The target is a DUF2190 family protein from Alphaproteobacteria, and the binder is an antibody Fv whose heavy and light chains are each numbered sequentially from their first residue.

Target sequence: MPIIQGTYGQIRPIGYPGHVPDGEVSNRISRTVEDSDGLVFGRAAFRGTGDHGVTKVPAAGAFMGVAIANVAQQPTQGVVPGGFPADTYPTFSTAALLNEGPIRVIAGSATTDGAAVYVAADGTFTAASAGNTPIPAAFDETVAPGALVRLRVRKI

Starting design: VH: QVQLVESGGGVVQPGRSLRLSCAASGFTLSKFYMHWVRQAPGKGLEWVAVMNSAGNWKDYVDSVKGRFTISRDNSKNTLYLQMNRLRAEDTAVYYCARISNDSYYDYYPDDEDLRDVWGQGTTVTVSS VL: DIQMTQSPSSLSASVGDRVTITCRASQGIDSYLGWYQQKPGKAPKRLIYAASKLESGVPSRFSGSGSGTEFTLTISSVQPEDFVTYYCLQDYEYPLTFGGGTKVEIK

Predicted complex (target, then binder):
Amino acid sequence: MPIIQGTYGQIRPIGYPGHVPDGEVSNRISRTVEDSDGLVFGRAAFRGTGDHGVTKVPAAGAFMGVAIANVAQQPTQGVVPGGFPADTYPTFSTAALLNEGPIRVIAGSATTDGAAVYVAADGTFTAASAGNTPIPAAFDETVAPGALVRLRVRKI
Amino acid sequence: QVQLVESGGGVVQPGRSLRLSCAASGFTLSKFYMHWVRQAPGKGLEWVAVMNSAGNWKDYVDSVKGRFTISRDNSKNTLYLQMNRLRAEDTAVYYCARISNDSYYDYYPDDEDLRDVWGQGTTVTVSS
Amino acid sequence: DIQMTQSPSSLSASVGDRVTITCRASQGIDSYLGWYQQKPGKAPKRLIYAASKLESGVPSRFSGSGSGTEFTLTISSVQPEDFVTYYCLQDYEYPLTFGGGTKVEIK
């Protein structure tokens, strides 16, 4: 019987910002992007001003979820005036947000497993509490600043 | 023009109260974390208090917890520090400040919202 | 609480000298460190944020370096207006904490 090689020891891709790991339970919602420059995949989203609206601008107690990457999206930047990059939900588009479960994001600081998650004014995720908005999440990995990290959003 | 102007300092006896004001112009206070920092005569800087942008979270240096309260009035774009049961060691110049930082990975362009802003301070003297 | 140890507490220099001021944090703070200048009777003015990023309008003779626990402010060629006091500030976690200050004096 042949031995299947290569698939047992292969390192799987670690993901990308807004990547929801396969095989884990998660909950998702849809909201309308209000920001004129859109909402980048893997960024935190907060309650906006309009009905069903969200914004990238952090506000305590207003967290709605983390933007899930839509890897099939095509960029409109450079195609039409005011177009958006491929990694960005356009203004007034419907963004999928993860509001419970694991998701990969860029670490804005060193993290440790179980560290509380804060969102900086620029939308990055950090373990640094000063000046940053707490969200109901914990980092799930130990990484250096700038690395991709899994965080787990908890039910409120 | 972005500016912070403190007022309300003065000379008071121990155990008395003062309320400091910090009027902001050129930006909206409720968009930012706002701080109070003090400096005793001839001494270094000491952080005192913070309020988050939503106004629903606050923190204080241990020496003032339970005595000082940070607050703000959005309609006047003004931050406050209520100082009760004042002690001689509270004697200082009090600054209000917008202390902002940039993350290691910057998804937003650098702009005026990331600049540090300080008032010129107001002097509080607590003496008998 | 994070303790910031700043050294030296004072130094003497001549115009044109290279000046180096150091801060050590009692725990890792990544790059969450600012450098402030304070002239007598004035409010502090931030020179450097995020350990190494120059504030708008600050002369290029000022630079910051370091991460983690060790940080340095460098003035490449000190000018007459630079003979004032400098503080580091960690903004990693509350309470925010300043270093003890460094007074730069004219020789």

Structures and outcomes alike are computed, not measured: every effect below was read from a predicted structure and a score of its binding interface.

### Trial 1: light Y92F

The mutation Y92F, in the light chain's CDR-L3, removed only a hydroxyl. In the starting design, the first incumbent, Tyr92 lay against the target's Ala128, while its backbone hydrogen-bonded with the backbones of the target's Ser129 and Ala130. The change was predicted to be harmful, and the starting design stayed the incumbent. The model did not place Phe92 reliably, so no new contacts can be read. The hydroxyl seems to matter, though no recorded contact shows how.

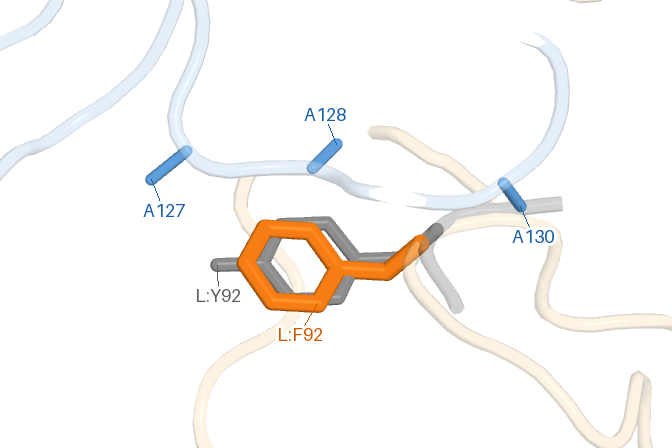
Light Y92F near the target's Ala127, Ala128 and Ala130, with the old side chain in gray, the new one in orange and the target's residues in blue. The close-ups each come from a single predicted structure, whose polar contacts are dashed; some don't hold up in repeat predictions, and the text doesn't count them.

### Trial 2: light Y92N

At the same position, Y92N replaced the aromatic ring with a small, polar amide. The incumbent's Tyr92 still had the contacts described above, to the target's Ala128, Ser129 and Ala130. Predicted binding was reduced, and the mutation was dropped. Again the pose was too uncertain to show contacts. A likely reason is that Asn offers far less nonpolar surface to Ala128.

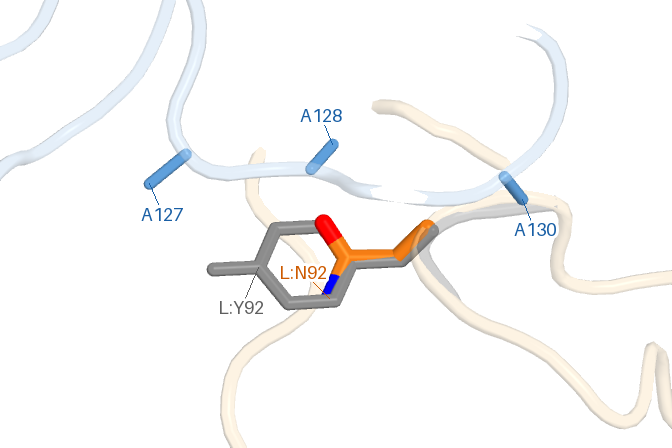
Light Y92N, laid onto the earlier design's pose, near the target's Ala127, Ala128 and Ala130.

### Trial 3: light Y32V

Y32V fell in CDR-L1 of the light chain. There Tyr32 hydrogen-bonded to the target's Thr126 and rested on its Ala128. The variant was inferior by the score, and the incumbent was kept. No dependable position emerged for Val32. Val is smaller and has no hydroxyl, so it probably could not replace either contact.

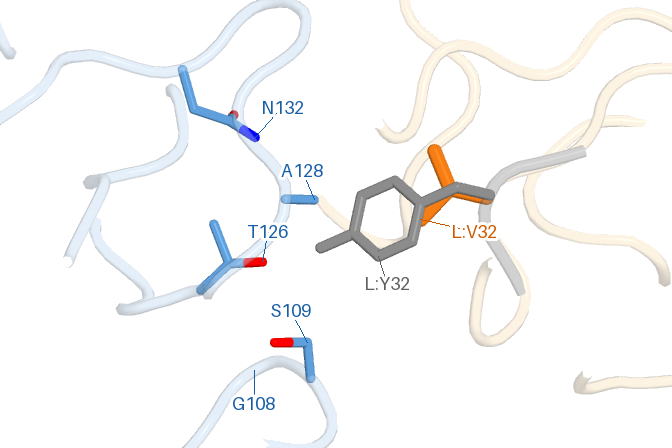
Light Y32V, laid onto the earlier design's pose, near the target's Gly108, Ser109, Thr126, Ala128 and Asn132.

### Trial 4: light Y94H

Y94H put a smaller, more polar ring in CDR-L3. The light chain's Tyr94 had covered the target's Ala130, and its side chain hydrogen-bonded to the backbone of Gly131. The modelled interface deteriorated, leaving the incumbent in place. The contacts of His94 could not be trusted. Imidazole may simply be too small and polar to cover Ala130 as Tyr did.

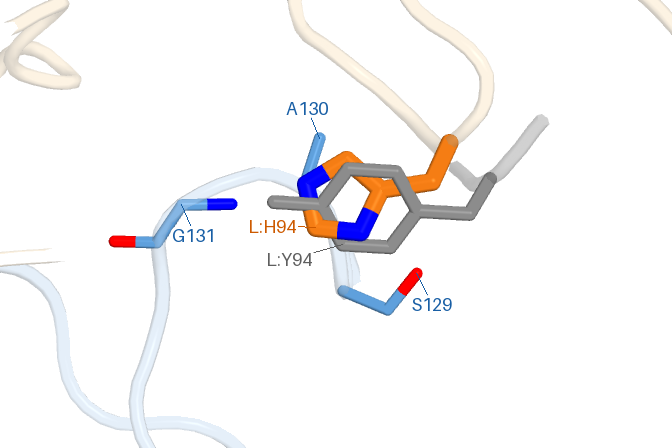
Light Y94H near the target's Ser129, Ala130 and Gly131.

### Trial 5: light D30L

D30L exchanged a charged side chain in CDR-L1 for a greasy one. The light chain's Asp30 sat against the target's Ser109, and its side chain hydrogen-bonded to the backbone of Ala110. The mutation was predicted to weaken binding and was not carried forward. Its pose, too, was unreliable. Leu cannot form a side-chain hydrogen bond, which probably explains at least part of the loss.

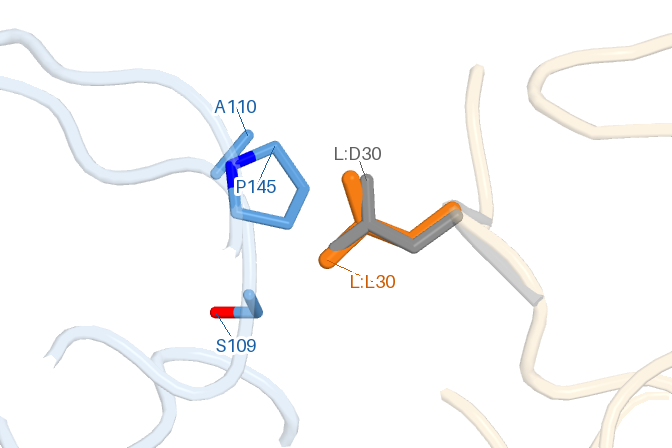
Light D30L, laid onto the earlier design's pose, near the target's Ser109, Ala110 and Pro145.

### Trial 6: heavy S103E

S103E brought a negative charge into CDR-H3 of the heavy chain, where Ser103 had no lasting contact with the target. The score put this variant below the incumbent, which remained. Glu103 had no well-defined place in the model. The target's acidic Asp122 lies in this region, already close to the heavy chain's own Asp106, so a further negative charge was probably unwelcome.

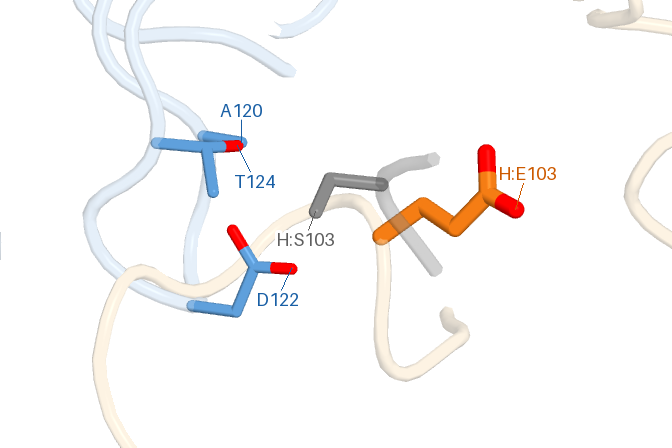
Heavy S103E, laid onto the earlier design's pose, near the target's Ala120, Asp122 and Thr124.

### Trial 7: heavy N101Y

In N101Y, a bulky aromatic replaced a modest amide in CDR-H3. The heavy chain's Asn101 had only grazed the target's Ala130. Predicted binding was reduced, so Asn101 stayed. The model gave no trustworthy contacts for Tyr101. Size is the likeliest problem, since a large ring may not fit where a small side chain only brushed the surface.

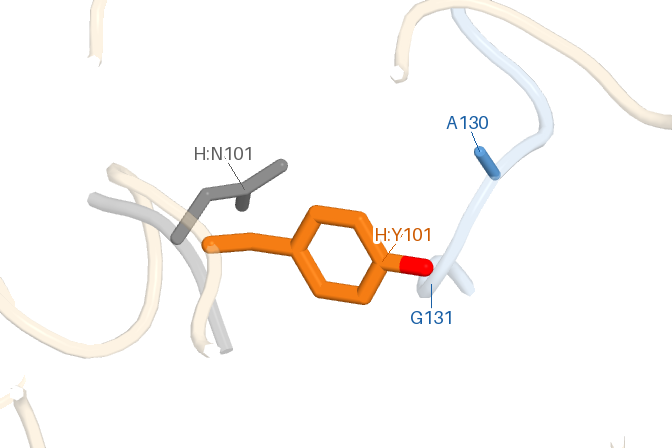
Heavy N101Y near the target's Ala130 and Gly131.

### Trial 8: light E93W

E93W placed the largest natural side chain in CDR-L3, between Tyr92 and Tyr94. The light chain's Glu93 had made only slight contact with the target's Ser129 and Ala130. The mutation was predicted to be harmful, and the incumbent stood. Where Trp93 would sit remained unclear. Its bulk may have disturbed the tyrosines on either side, but the contacts cannot confirm this.

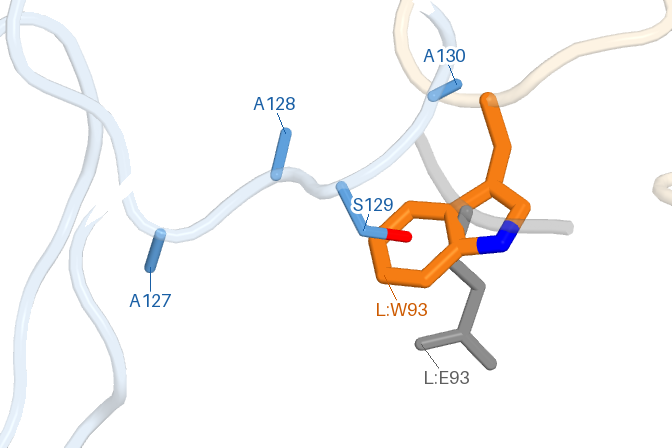
Light E93W near the target's Ala127, Ala128, Ser129 and Ala130.

### Trial 9: heavy Y33I

Y33I swapped an aromatic for a branched aliphatic in CDR-H1. The heavy chain's Tyr33 had lain on the target's Gly131, with its side chain hydrogen-bonded to the backbone of Asn132. The modelled interface deteriorated, and Tyr33 was retained. No contacts could be assigned to Ile33 with confidence. Ile has neither ring nor hydroxyl, and this trial alone cannot say which was missed.

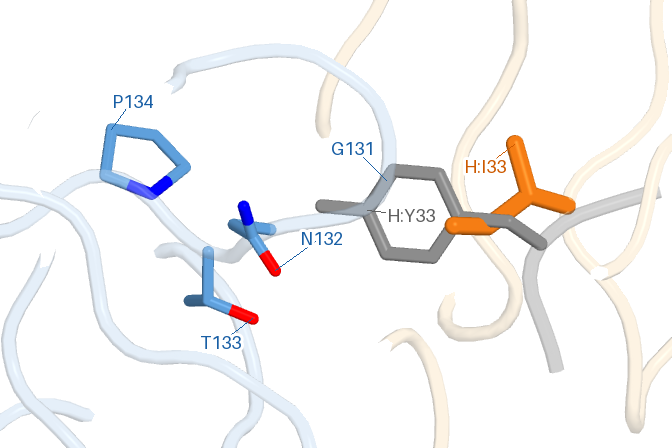
Heavy Y33I near the target's Gly131, Asn132, Thr133 and Pro134.

### Trial 10: heavy S53N

S53N lengthened a small polar side chain in CDR-H2, where the heavy chain's Ser53 had no lasting contact with the target. This time the variant was superior by the score, and it became the new incumbent. Asn53 lightly touched the target's Pro58, and elsewhere the heavy chain's Asn101 settled against Gly131. The longer amide probably helped by reaching a loop that Ser could not.

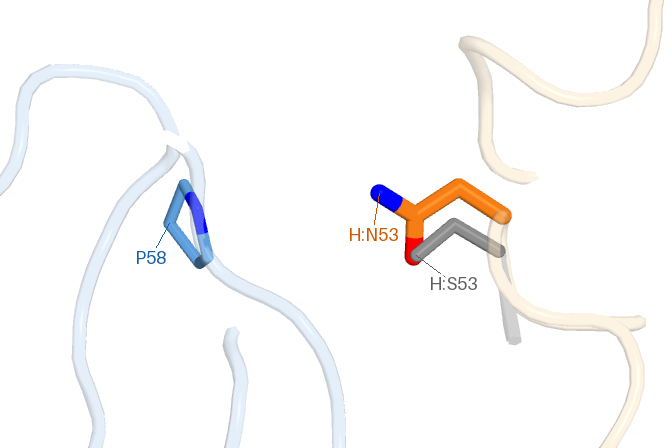
Heavy S53N near the target's Pro58.

### Trial 11: light Y92H

Y92H was made in the S53N design. Light-chain Tyr92 still rested on the target's Ala128, with its backbone bonded to those of Ser129 and Ala130. Predicted binding was much reduced, and the S53N design remained the incumbent. His92 had no confident placement. Its ring is smaller and more polar than that of Tyr, a plausible handicap beside Ala128.

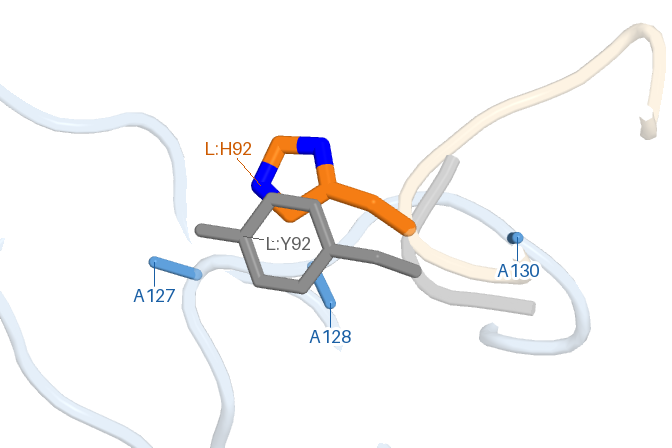
Light Y92H near the target's Ala127, Ala128 and Ala130.

### Trial 12: heavy Y33F

Y33F kept the aromatic ring in CDR-H1 but removed its hydroxyl, and with it the hydrogen bond from the heavy chain's Tyr33 to the backbone of the target's Asn132. The ring also lay on Gly131. The mutation was predicted to be very helpful, and the design carrying both S53N and Y33F became the incumbent. Phe33 covered Gly131 and Asn132, although Asn101 lost its contact with Gly131. Here the ring seems to matter more than the hydroxyl.

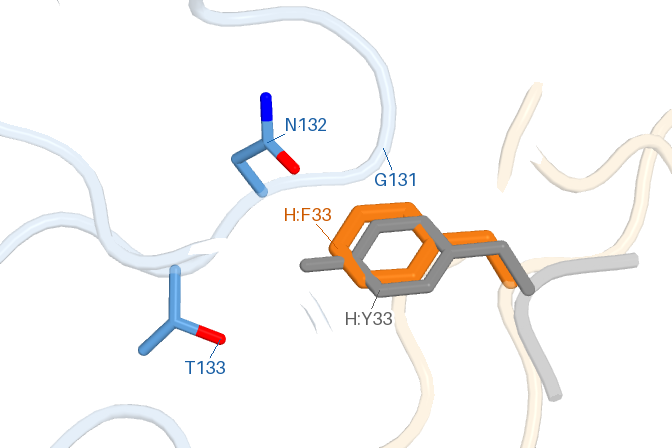
Heavy Y33F near the target's Gly131, Asn132 and Thr133.

### Trial 13: heavy F33L

F33L tested the same position with a flexible aliphatic. The incumbent's Phe33 lay over the target's Gly131 and Asn132. The modelled interface deteriorated badly, and Phe33 was kept. Leu33 was not placed with confidence. Like Ile in the earlier trial, Leu is nonpolar but has no flat ring, which suggests that greasiness alone is not enough here.

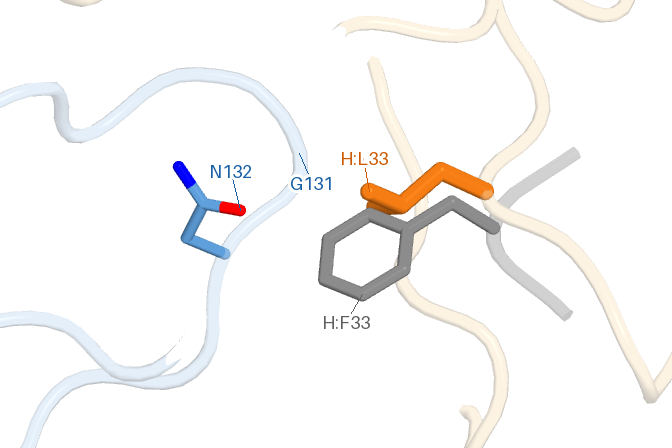
Heavy F33L near the target's Gly131 and Asn132.

### Trial 14: light Y92H

Y92H was tried again, now in the design with S53N and Y33F. Tyr92 had its usual contacts with the target's Ala128, Ser129 and Ala130. The variant was again far inferior by the score and was set aside. This time the pose was clear: His92 kept all those contacts, while the heavy chain's Asn53 lost a side-chain hydrogen bond to the backbone of Pro58. That distant loss may contribute, but the contacts at position 92 itself do not explain the drop.

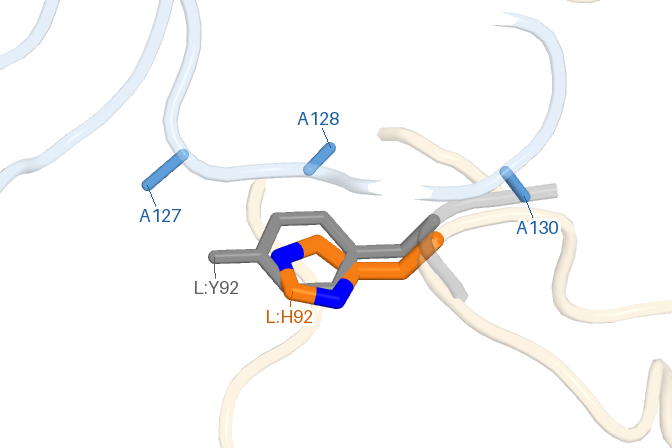
Light Y92H, in the design with S53N and Y33F, near the target's Ala127, Ala128 and Ala130.

### Trial 15: light Y32L

Y32L returned to CDR-L1, where the light chain's Tyr32 hydrogen-bonded to the target's Thr126 and covered Ala128. It was predicted to weaken binding greatly, so Tyr32 stayed. Leu32 only skimmed Ala128, and the bond to Thr126 was gone. As with Val, an aliphatic side chain could not supply the polar contact, and it gave little cover in return.

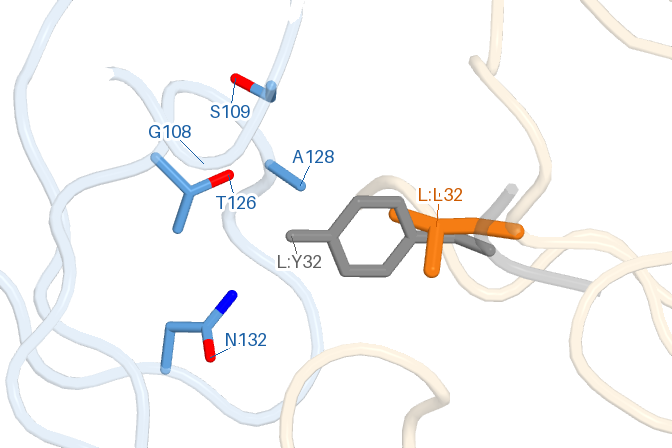
Light Y32L near the target's Gly108, Ser109, Thr126, Ala128 and Asn132.

### Trial 16: heavy D110Y

D110Y replaced an acidic side chain in CDR-H3 with a large aromatic one. The heavy chain's Asp110 had no lasting contact with the target. The modelled interface improved, and D110Y joined S53N and Y33F in the new incumbent. Yet Tyr110 made no lasting contact either, so the contacts do not explain the gain. Any benefit may be indirect, perhaps within the antibody itself.

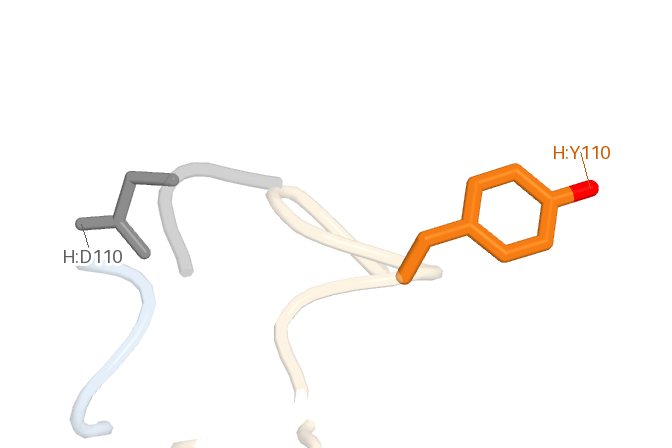
Heavy D110Y, with the old binder laid onto the new pose and no target residue close enough to be drawn.

### Trial 17: light Y92I

Y92I put a branched aliphatic into CDR-L3 of the three-mutation incumbent, where the light chain's Tyr92 still met the target's Ala128, Ser129 and Ala130. Predicted binding fell sharply, and the incumbent was unchanged. Ile92 kept the same contacts, and the heavy chain's Ser103 even gained one with Thr124. The listed contacts therefore do not account for the loss; they show only that keeping them was not enough.

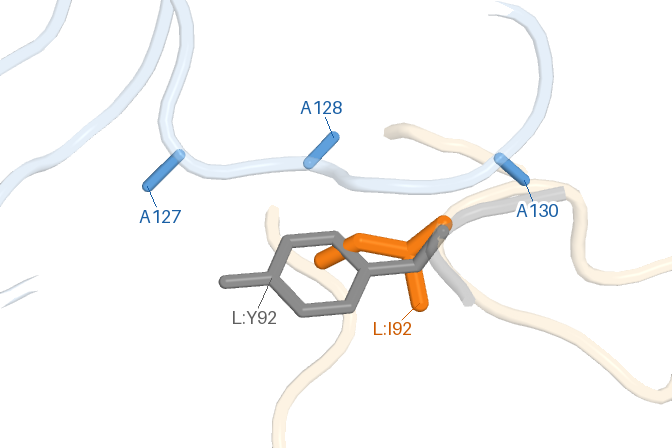
Light Y92I near the target's Ala127, Ala128 and Ala130.

### The final design

The overall best was the design from trial 16, with Y33F, S53N and D110Y in the heavy chain and the light chain unchanged. It was predicted to be far better than the start.

Final design: VH: QVQLVESGGGVVQPGRSLRLSCAASGFTLSKFFMHWVRQAPGKGLEWVAVMNNAGNWKDYVDSVKGRFTISRDNSKNTLYLQMNRLRAEDTAVYYCARISNDSYYDYYPYDEDLRDVWGQGTTVTVSS VL: DIQMTQSPSSLSASVGDRVTITCRASQGIDSYLGWYQQKPGKAPKRLIYAASKLESGVPSRFSGSGSGTEFTLTISSVQPEDFVTYYCLQDYEYPLTFGGGTKVEIK

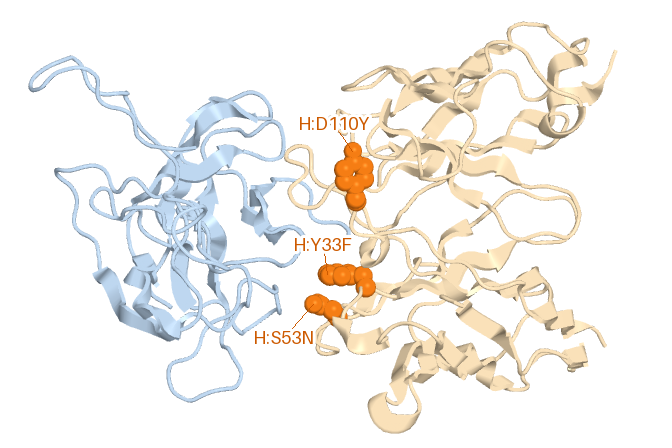
The whole final complex, with the target in pale blue, the binder in pale orange and the side chains that differ from the start as orange spheres.

### What this target wants from a binder

The predictions favor a binder that covers the target's small, mostly nonpolar stretch from Ala128 to Asn132 with aromatic rings and hydrogen-bonds to the exposed backbone around it. In the light chain, they favor Tyr at 92, where Phe, Asn, His and Ile all did worse for reasons the contacts only partly show. They also favor Tyr at 32, to pair with Thr126 and cover Ala128, and at 94, where only His was tried. Asp30 suits the backbone of Ala110, though only Leu was tested against it.

In the heavy chain, position 33 wants an aromatic ring, with Phe preferred to Tyr and both aliphatics poor. At 53, Asn can reach the backbone of Pro58. Asn101 ended up hydrogen-bonded to the backbone of Ala130, and Tyr fared worse there. Tyr at 110 is favored without a clear reason.

The predictions advise against aliphatics in place of these aromatics, great bulk at heavy 101 or light 93, and added negative charge at heavy 103, near Asp122.